# Mutating a nanobody against a PadR-family domain

Our target is a protein from Terriglobia with a PadR N-terminal domain, a fold typical of bacterial transcription regulators. The site combines its N-terminal loop with a helical surface bearing acidic, basic and hydrophobic side chains.

Here is the target: MTDPLKPADFHILLALLDHERHGYEIMKEVERESRNTVRLEVGTLYRILARLLDDSLLQEAGGDGRRRNYRLTAMGRRVVKAEAARLAGVVDRLRARKLLPHAEA

And here is our starting nanobody: EVQLLESGGGLVQPGGSLRLSCAASGRISDFYVMAWFRQAPGKERELVSEIDFLGEINYADSVKGRFTISRDNSKNTLYLQMNSLKPEDTAVYYCNAIIQERGRTHNYWGQGTLVTVSS

Predicted starting complex, target first:
Amino acid sequence: MTDPLKPADFHILLALLDHERHGYEIMKEVERESRNTVRLEVGTLYRILARLLDDSLLQEAGGDGRRRNYRLTAMGRRVVKAEAARLAGVVDRLRARKLLPHAEA
Amino acid sequence: EVQLLESGGGLVQPGGSLRLSCAASGRISDFYVMAWFRQAPGKERELVSEIDFLGEINYADSVKGRFTISRDNSKNTLYLQMNSLKPEDTAVYYCNAIIQERGRTHNYWGQGTLVTVSS
Repeated sequence: MTDPLKPADFHILLALLDHERHGYEIMKEVERESRNTVRLEVGTLYRILARLLDDSLLQEAGGDGRRRNYRLTAMGRRVVKAEAARLAGVVDRLRARKLLPHAEA
Repeated sequence: EVQLLESGGGLVQPGGSLRLSCAASGRISDFYVMAWFRQAPGKERELVSEIDFLGEINYADSVKGRFTISRDNSKNTLYLQMNSLKPEDTAVYYCNAIIQERGRTHNYWGQGTLVTVSS
């Protein structure tokens, strides 16, 4: 059975889908996207970024040597897309079982 | 360690058909994404089609309606049925697999199989 992406990994990759970002921006975007259910300490963030770089899901994107920007690789985009499909399937099953909240009238 | 071995390439006339196979040394039902890429001489490798572990499929626009990706989990084999072949489809075709395991993402490539479409 394949492993899903870890929530932190997914949110980091998603934060870079359309933007190059440095670490602080990634941290803030992950908090926003996850509605604060994923909050990363700086040390944890950079350990994850190093792993995602090593796995070729991200690459460093230019910069002047003081701040590293990160960007999603083509491989990273394929991985985000596959995880999005997995999550969509979960949502569809929840909808079919009437477990999703309804908007209040 | 996963090994991918492509077969089924060859010389075919325009309008013809070929079926490519990619035999995997691991269980492909555990693969996060599998794909076919191709590389024509002097060009960059490009995505042709991919299928994820849920069976969601994508095709490059240039092959939609002509190519069909599929897999057989019991044989651990990925297929690409190529119909209505054009000279522009001439390339080395590569099997690709992405595996998510123990917090790591691994990317594997086959060695490629040559498809030549020529009269």

Residues are numbered sequentially along each chain, without an antibody numbering scheme. Every structure is computed, and each mutation's effect is inferred from those models rather than measured. We compare each mutant with the reference, meaning the best design so far.

## I99V

We begin in CDR3 with I99V, which is predicted to be harmless. Neither isoleucine nor valine makes steady contact with the target here, so removing one carbon probably disturbs little. We keep the starting design.

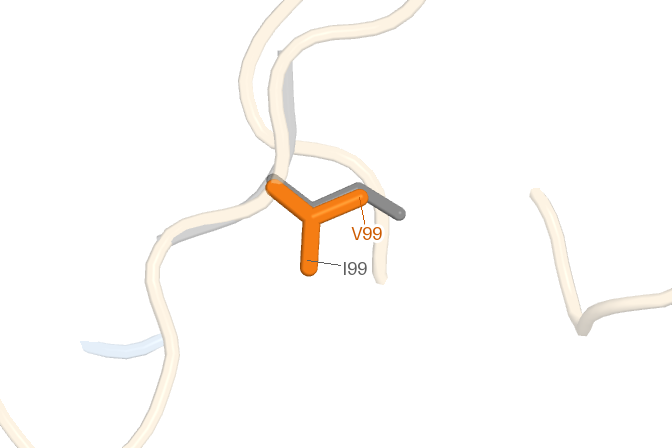
I99V, with no target residue near enough to draw; in all close-ups the old side chain is gray, the new one orange and the target blue. Each close-up shows one of several predicted models, with close polar atoms joined by dashes; the description keeps to bonds found in a majority of the models.

## E101R

Two residues along, E101R is predicted to boost binding. Both side chains only graze the target's Asp3, so the contacts don't explain the gain. Perhaps a positive charge is more comfortable than a negative one beside that aspartate. This mutant becomes the reference.

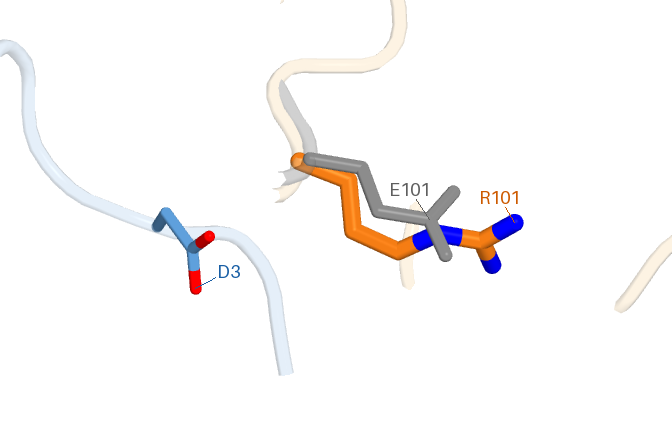
E101R beside target Asp3.

## V33L, E50G and G103H

Now take V33L in CDR1, E50G in CDR2 and G103H in CDR3. The modelled interaction gets much weaker. Leu33 packs more closely against target Arg78 and Ala82, and His103 adds contact with target Lys6. But Gly50 cannot make the glutamate's salt bridge to Arg78, and the nanobody's Asn58 loses its hydrogen bond to target Lys81.

The missing salt bridge is my suspect, though three simultaneous mutations cannot settle that. We keep none of them.

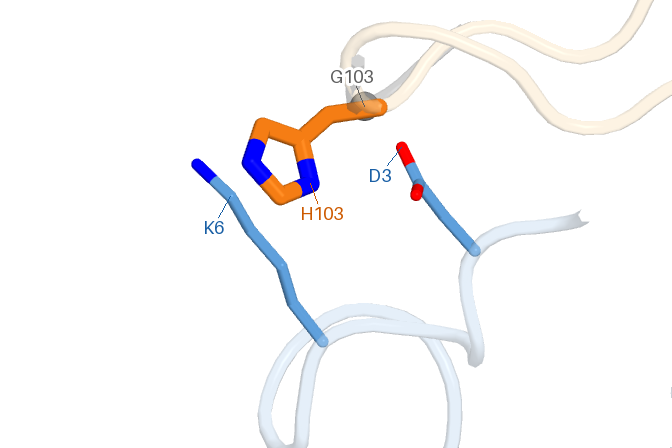
G103H with target Asp3 and Lys6.

## D52N, G103F and N107G

Combining D52N in CDR2 with G103F and N107G in CDR3 is expected to leave affinity about the same. Position 52 stays at the margin of the interface. Phe103 rests on target Lys6, its backbone hydrogen bond moving from target Arg51 to Asp3, while Gly107 gives up most of the contact with target Met75.

Elsewhere, target Lys81 trades its bond to the nanobody's Asn58 for a salt bridge with Glu50, and the nanobody's Leu54 leaves target Arg86. Gains and losses may cancel, and the reference stands.

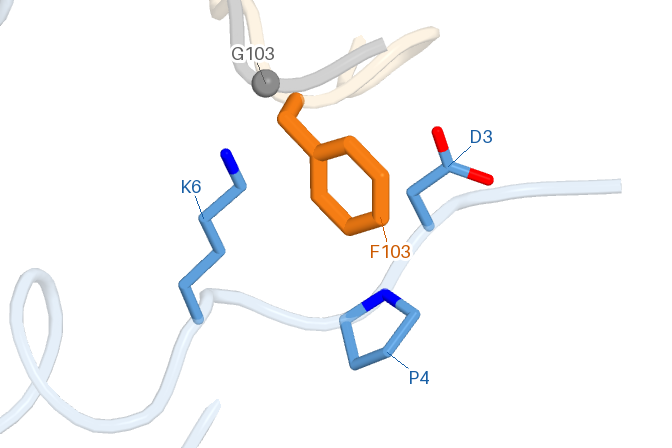
G103F with target Asp3, Pro4 and Lys6.

## Y32D, E50K and G103L

Together, Y32D, E50K and G103L are predicted to diminish binding sharply. The model cannot place this mutant reliably, so we can only ask what was there before. In CDR1, Tyr32 lay against target Thr2, Val79 and Ala82 and hydrogen-bonded to Glu83; aspartate lacks its ring and brings a negative charge toward that acid. Lysine at 50 would likewise face target Arg78 with a like charge, and leucine at 103 replaces a flexible glycine. We cannot divide the blame, and all three are dropped.

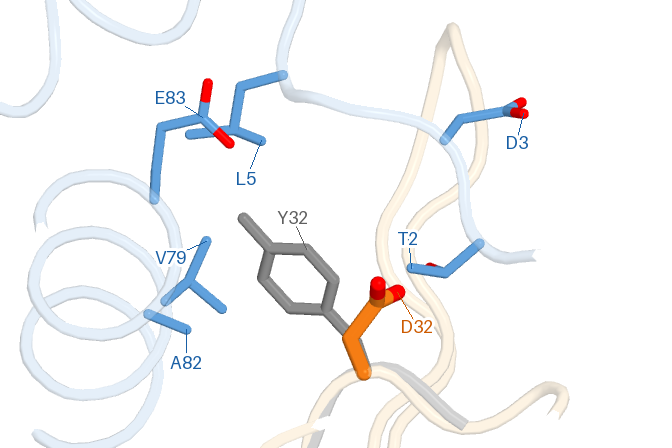
Y32D, laid onto the earlier design's pose, with target Thr2, Asp3, Leu5, Val79, Ala82 and Glu83.

## N58E

Back in CDR2, N58E leaves predicted binding essentially unchanged. A hydrogen bond to target Lys81 becomes a salt bridge, with some added packing. That sounds attractive, but charge pairs often gain little when they must compete with water. Asn58 stays.

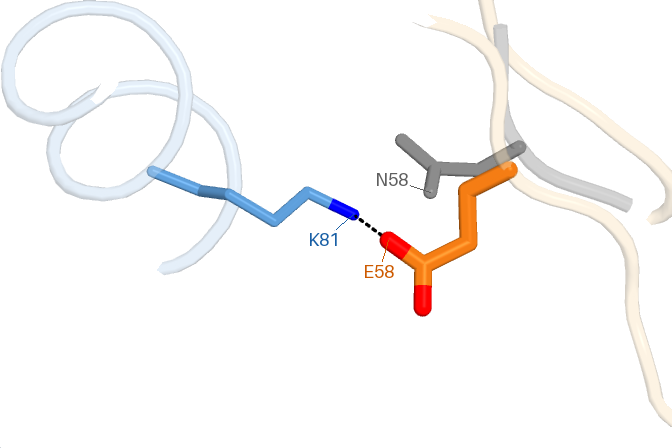
N58E with target Lys81.

## N58A

What about N58A? This too is predicted to be harmless. Alanine loses the hydrogen bond, and target Lys81 pairs with the nanobody's Glu50 instead. With three different side chains faring alike, position 58 seems to matter little, and the reference is unchanged.

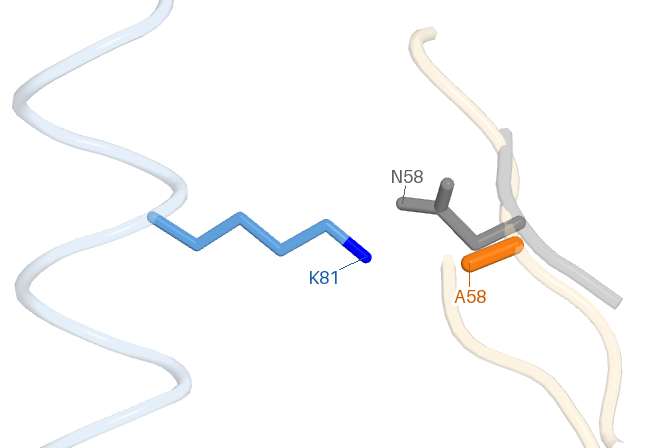
N58A with target Lys81.

## E50Y

On its own, E50Y is expected to reduce affinity severely, and no dependable pose emerges. Tyrosine is bulkier than glutamate and cannot form its salt bridge to target Arg78. Small, positive and aromatic replacements have now all appeared in much poorer mutants, which suggests that the negative charge matters. We keep Glu50.

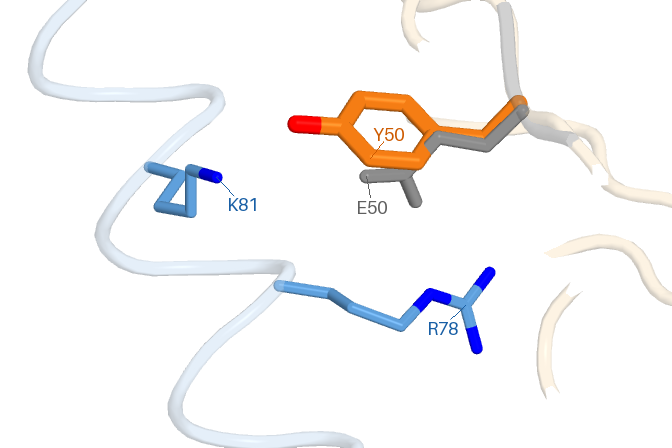
E50Y with target Arg78 and Lys81.

## D52F

With D52F, the modelled interaction gets stronger. The aspartate only brushed target Ala82 and Ala85, whereas the ring settles against both and against Lys81. The nanobody's Glu56 also meets Ala85, although its Phe53, Leu54 and Asn58 each lose a contact.

Alanines leave a shallow, nonpolar patch on a helix, and covering it is the likely benefit; polar Asn52 did not cover it either. This is our new reference.

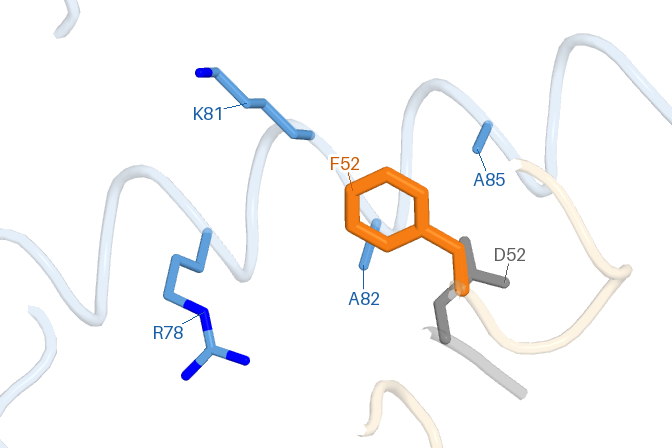
D52F with target Arg78, Lys81, Ala82 and Ala85.

## N107Q

Next comes N107Q, with no appreciable change in predicted affinity. The longer amide lies against target Met75 as asparagine did, and the nanobody's Ile98 picks up contact with target Arg78. We stay with Asn107.

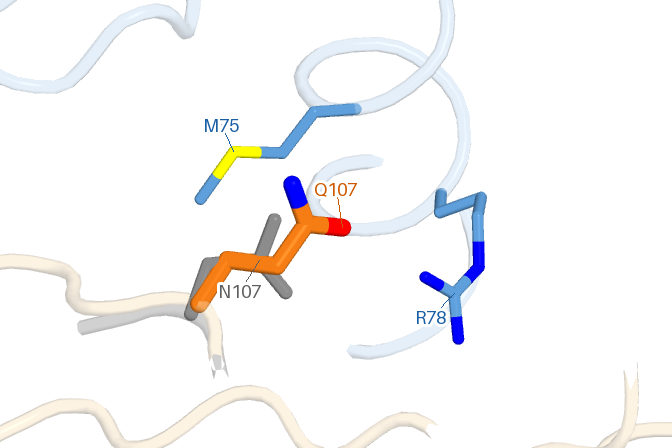
N107Q with target Met75 and Arg78.

## M34Q

In CDR1, M34Q is predicted to be harmless. Methionine hardly reached target Arg78, and glutamine has no steady partner on the target. The nanobody's Glu56 slips away from target Ala85, apparently at little cost. We don't carry this forward.

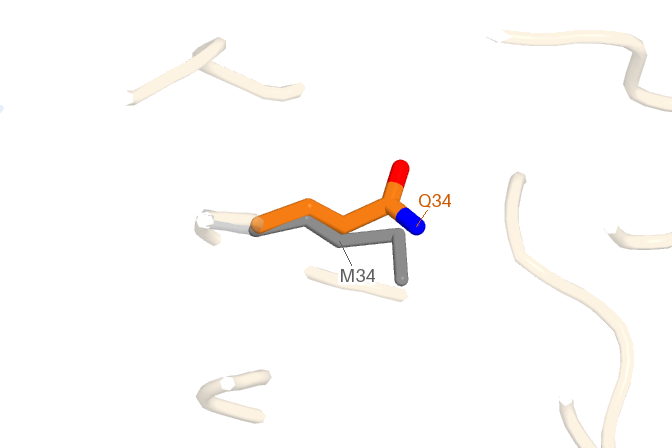
M34Q, with no target residue near enough to draw.

## R102P

In CDR3, R102P is predicted to be harmful. The backbone hydrogen bond from Arg102 to target Asp3 gives way to simple packing, and the nanobody's Thr105 stops packing against target Asp55. Proline has no backbone NH to donate and restricts the loop's shape, and either could explain the loss. Arg102 remains.

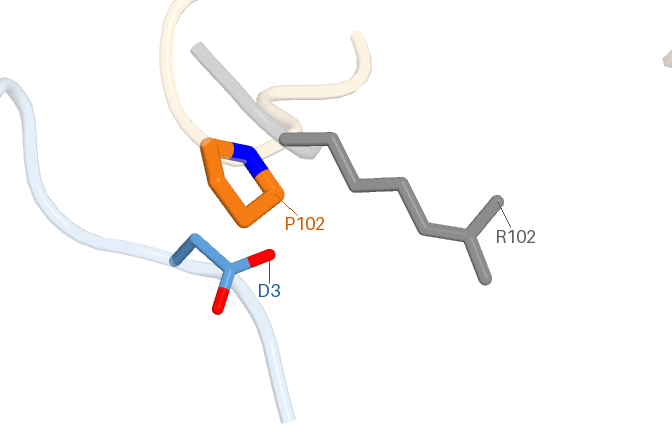
R102P beside target Asp3.

## R104I

With R104I, the modelled interaction gets far weaker. Isoleucine still touches target Arg51, but the arginine's salt bridges to target Asp54 and Asp55 are gone. A hydrocarbon side chain offers those neighboring acids no counter-charge, which probably accounts for the drop. We retain Arg104.

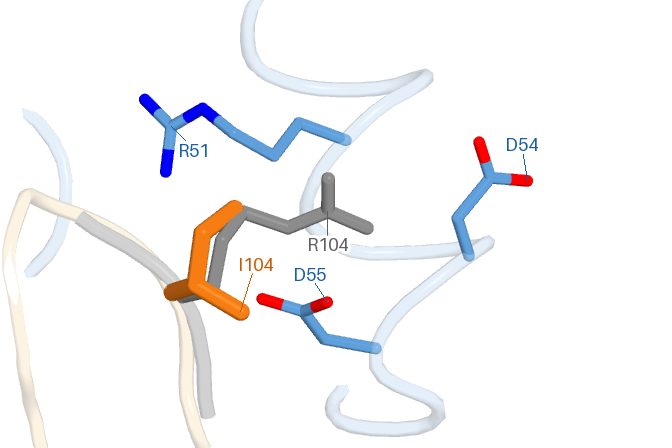
R104I with target Arg51, Asp54 and Asp55.

## N96Y

At the base of CDR3, N96Y is expected to make little difference to affinity. The hydrogen bond to target Arg78 disappears, and tyrosine only skims target Met75. The surroundings adjust: among other shifts, the nanobody's Val33 and Phe52 move onto Arg78 as its Phe37 moves off. That repacking may compensate, and the reference holds.

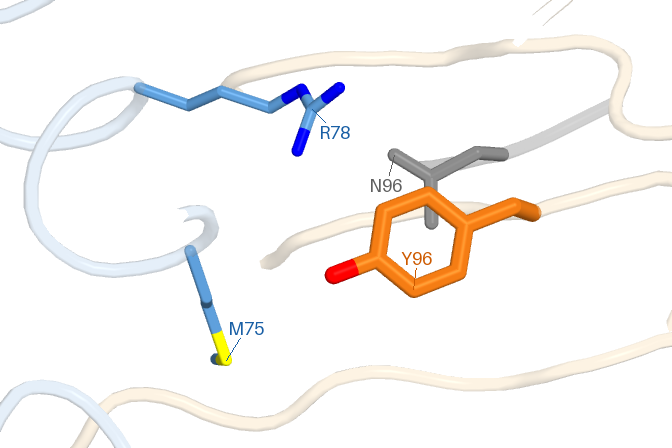
N96Y with target Met75 and Arg78.

## I57T, Q100R and N107Q

The combination of I57T in CDR2 with Q100R and N107Q in CDR3 is expected to enhance affinity. Position 57 has no steady target contact before or after. Arg100 keeps the glutamine's contacts and adds hydrogen bonds to the backbone of target Asp3 and Pro4. Gln107 now hydrogen-bonds to target Arg78. The nanobody's Ile98 also packs on Arg78, and its Gly103 backbone bonds to Asp3.

Since N107Q alone was neutral, Arg100 is a tempting explanation, but no mutant isolates it. All three enter the reference.

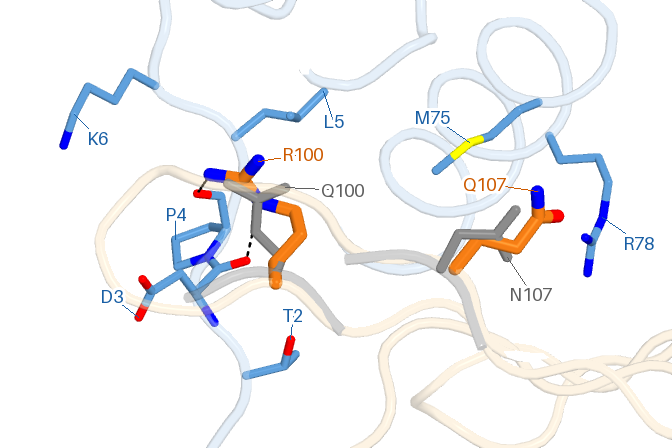
Q100R and N107Q with target Thr2, Asp3, Pro4, Leu5, Lys6, Met75 and Arg78.

## D30Y, R100M and R104K

Now D30Y in CDR1 joins R100M and R104K, and the set is predicted to diminish binding greatly. Tyr30 exchanges a hydrogen bond to the backbone of target Met1 for packing there and a backbone bond to Thr2. Met100 keeps its main-chain bonds but loses the arginine's extra ones to target Asp3 and Pro4, and the nanobody's Gly103 lets go of Asp3.

Lys104 preserves both salt bridges, though not the packing on target Arg51. So those charge pairs alone are not enough, but we cannot say which mutation costs most. None is kept.

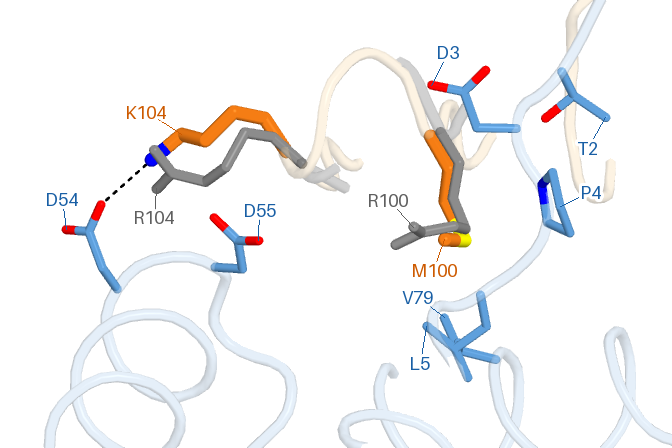
R100M and R104K with target Thr2, Asp3, Pro4, Leu5, Asp54, Asp55 and Val79.

## What this target wants

The best design carries D52F, I57T, Q100R, E101R and N107Q. It is predicted to bind far more strongly than the start, with a confidently modelled interface.

Here is its sequence: EVQLLESGGGLVQPGGSLRLSCAASGRISDFYVMAWFRQAPGKERELVSEIFFLGETNYADSVKGRFTISRDNSKNTLYLQMNSLKPEDTAVYYCNAIIRRRGRTHQYWGQGTLVTVSS

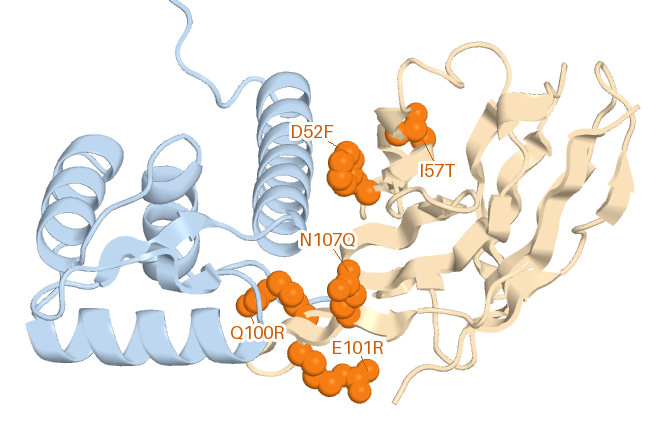
The final complex, with the target pale blue, the nanobody pale orange and side chains that differ from the start as orange spheres.

So what do the predictions favor? First, complementary charge: the nanobody's Glu50 against target Arg78 and Lys81, and its Arg104 against target Asp54 and Asp55. These have the clearest support from single mutations.

Second, they favor aromatic cover for the helix, with Phe52 over target Ala82 and Ala85. The nanobody's Tyr32 lies on target Val79 and Ala82 and bonds to Glu83, though it was never tested alone.

Third, they favor a CDR3 that hydrogen-bonds to the target's N-terminal loop through positions 100, 102 and 103. Arginine is preferred to glutamate at 101, while Arg100 and Gln107 have support only as part of a combination.

Nanobody positions 34, 58, 96 and 99 tolerate the substitutions tried. What the predictions advise against is proline at 102, or giving up the negative charge at 50 or the positive charge at 104.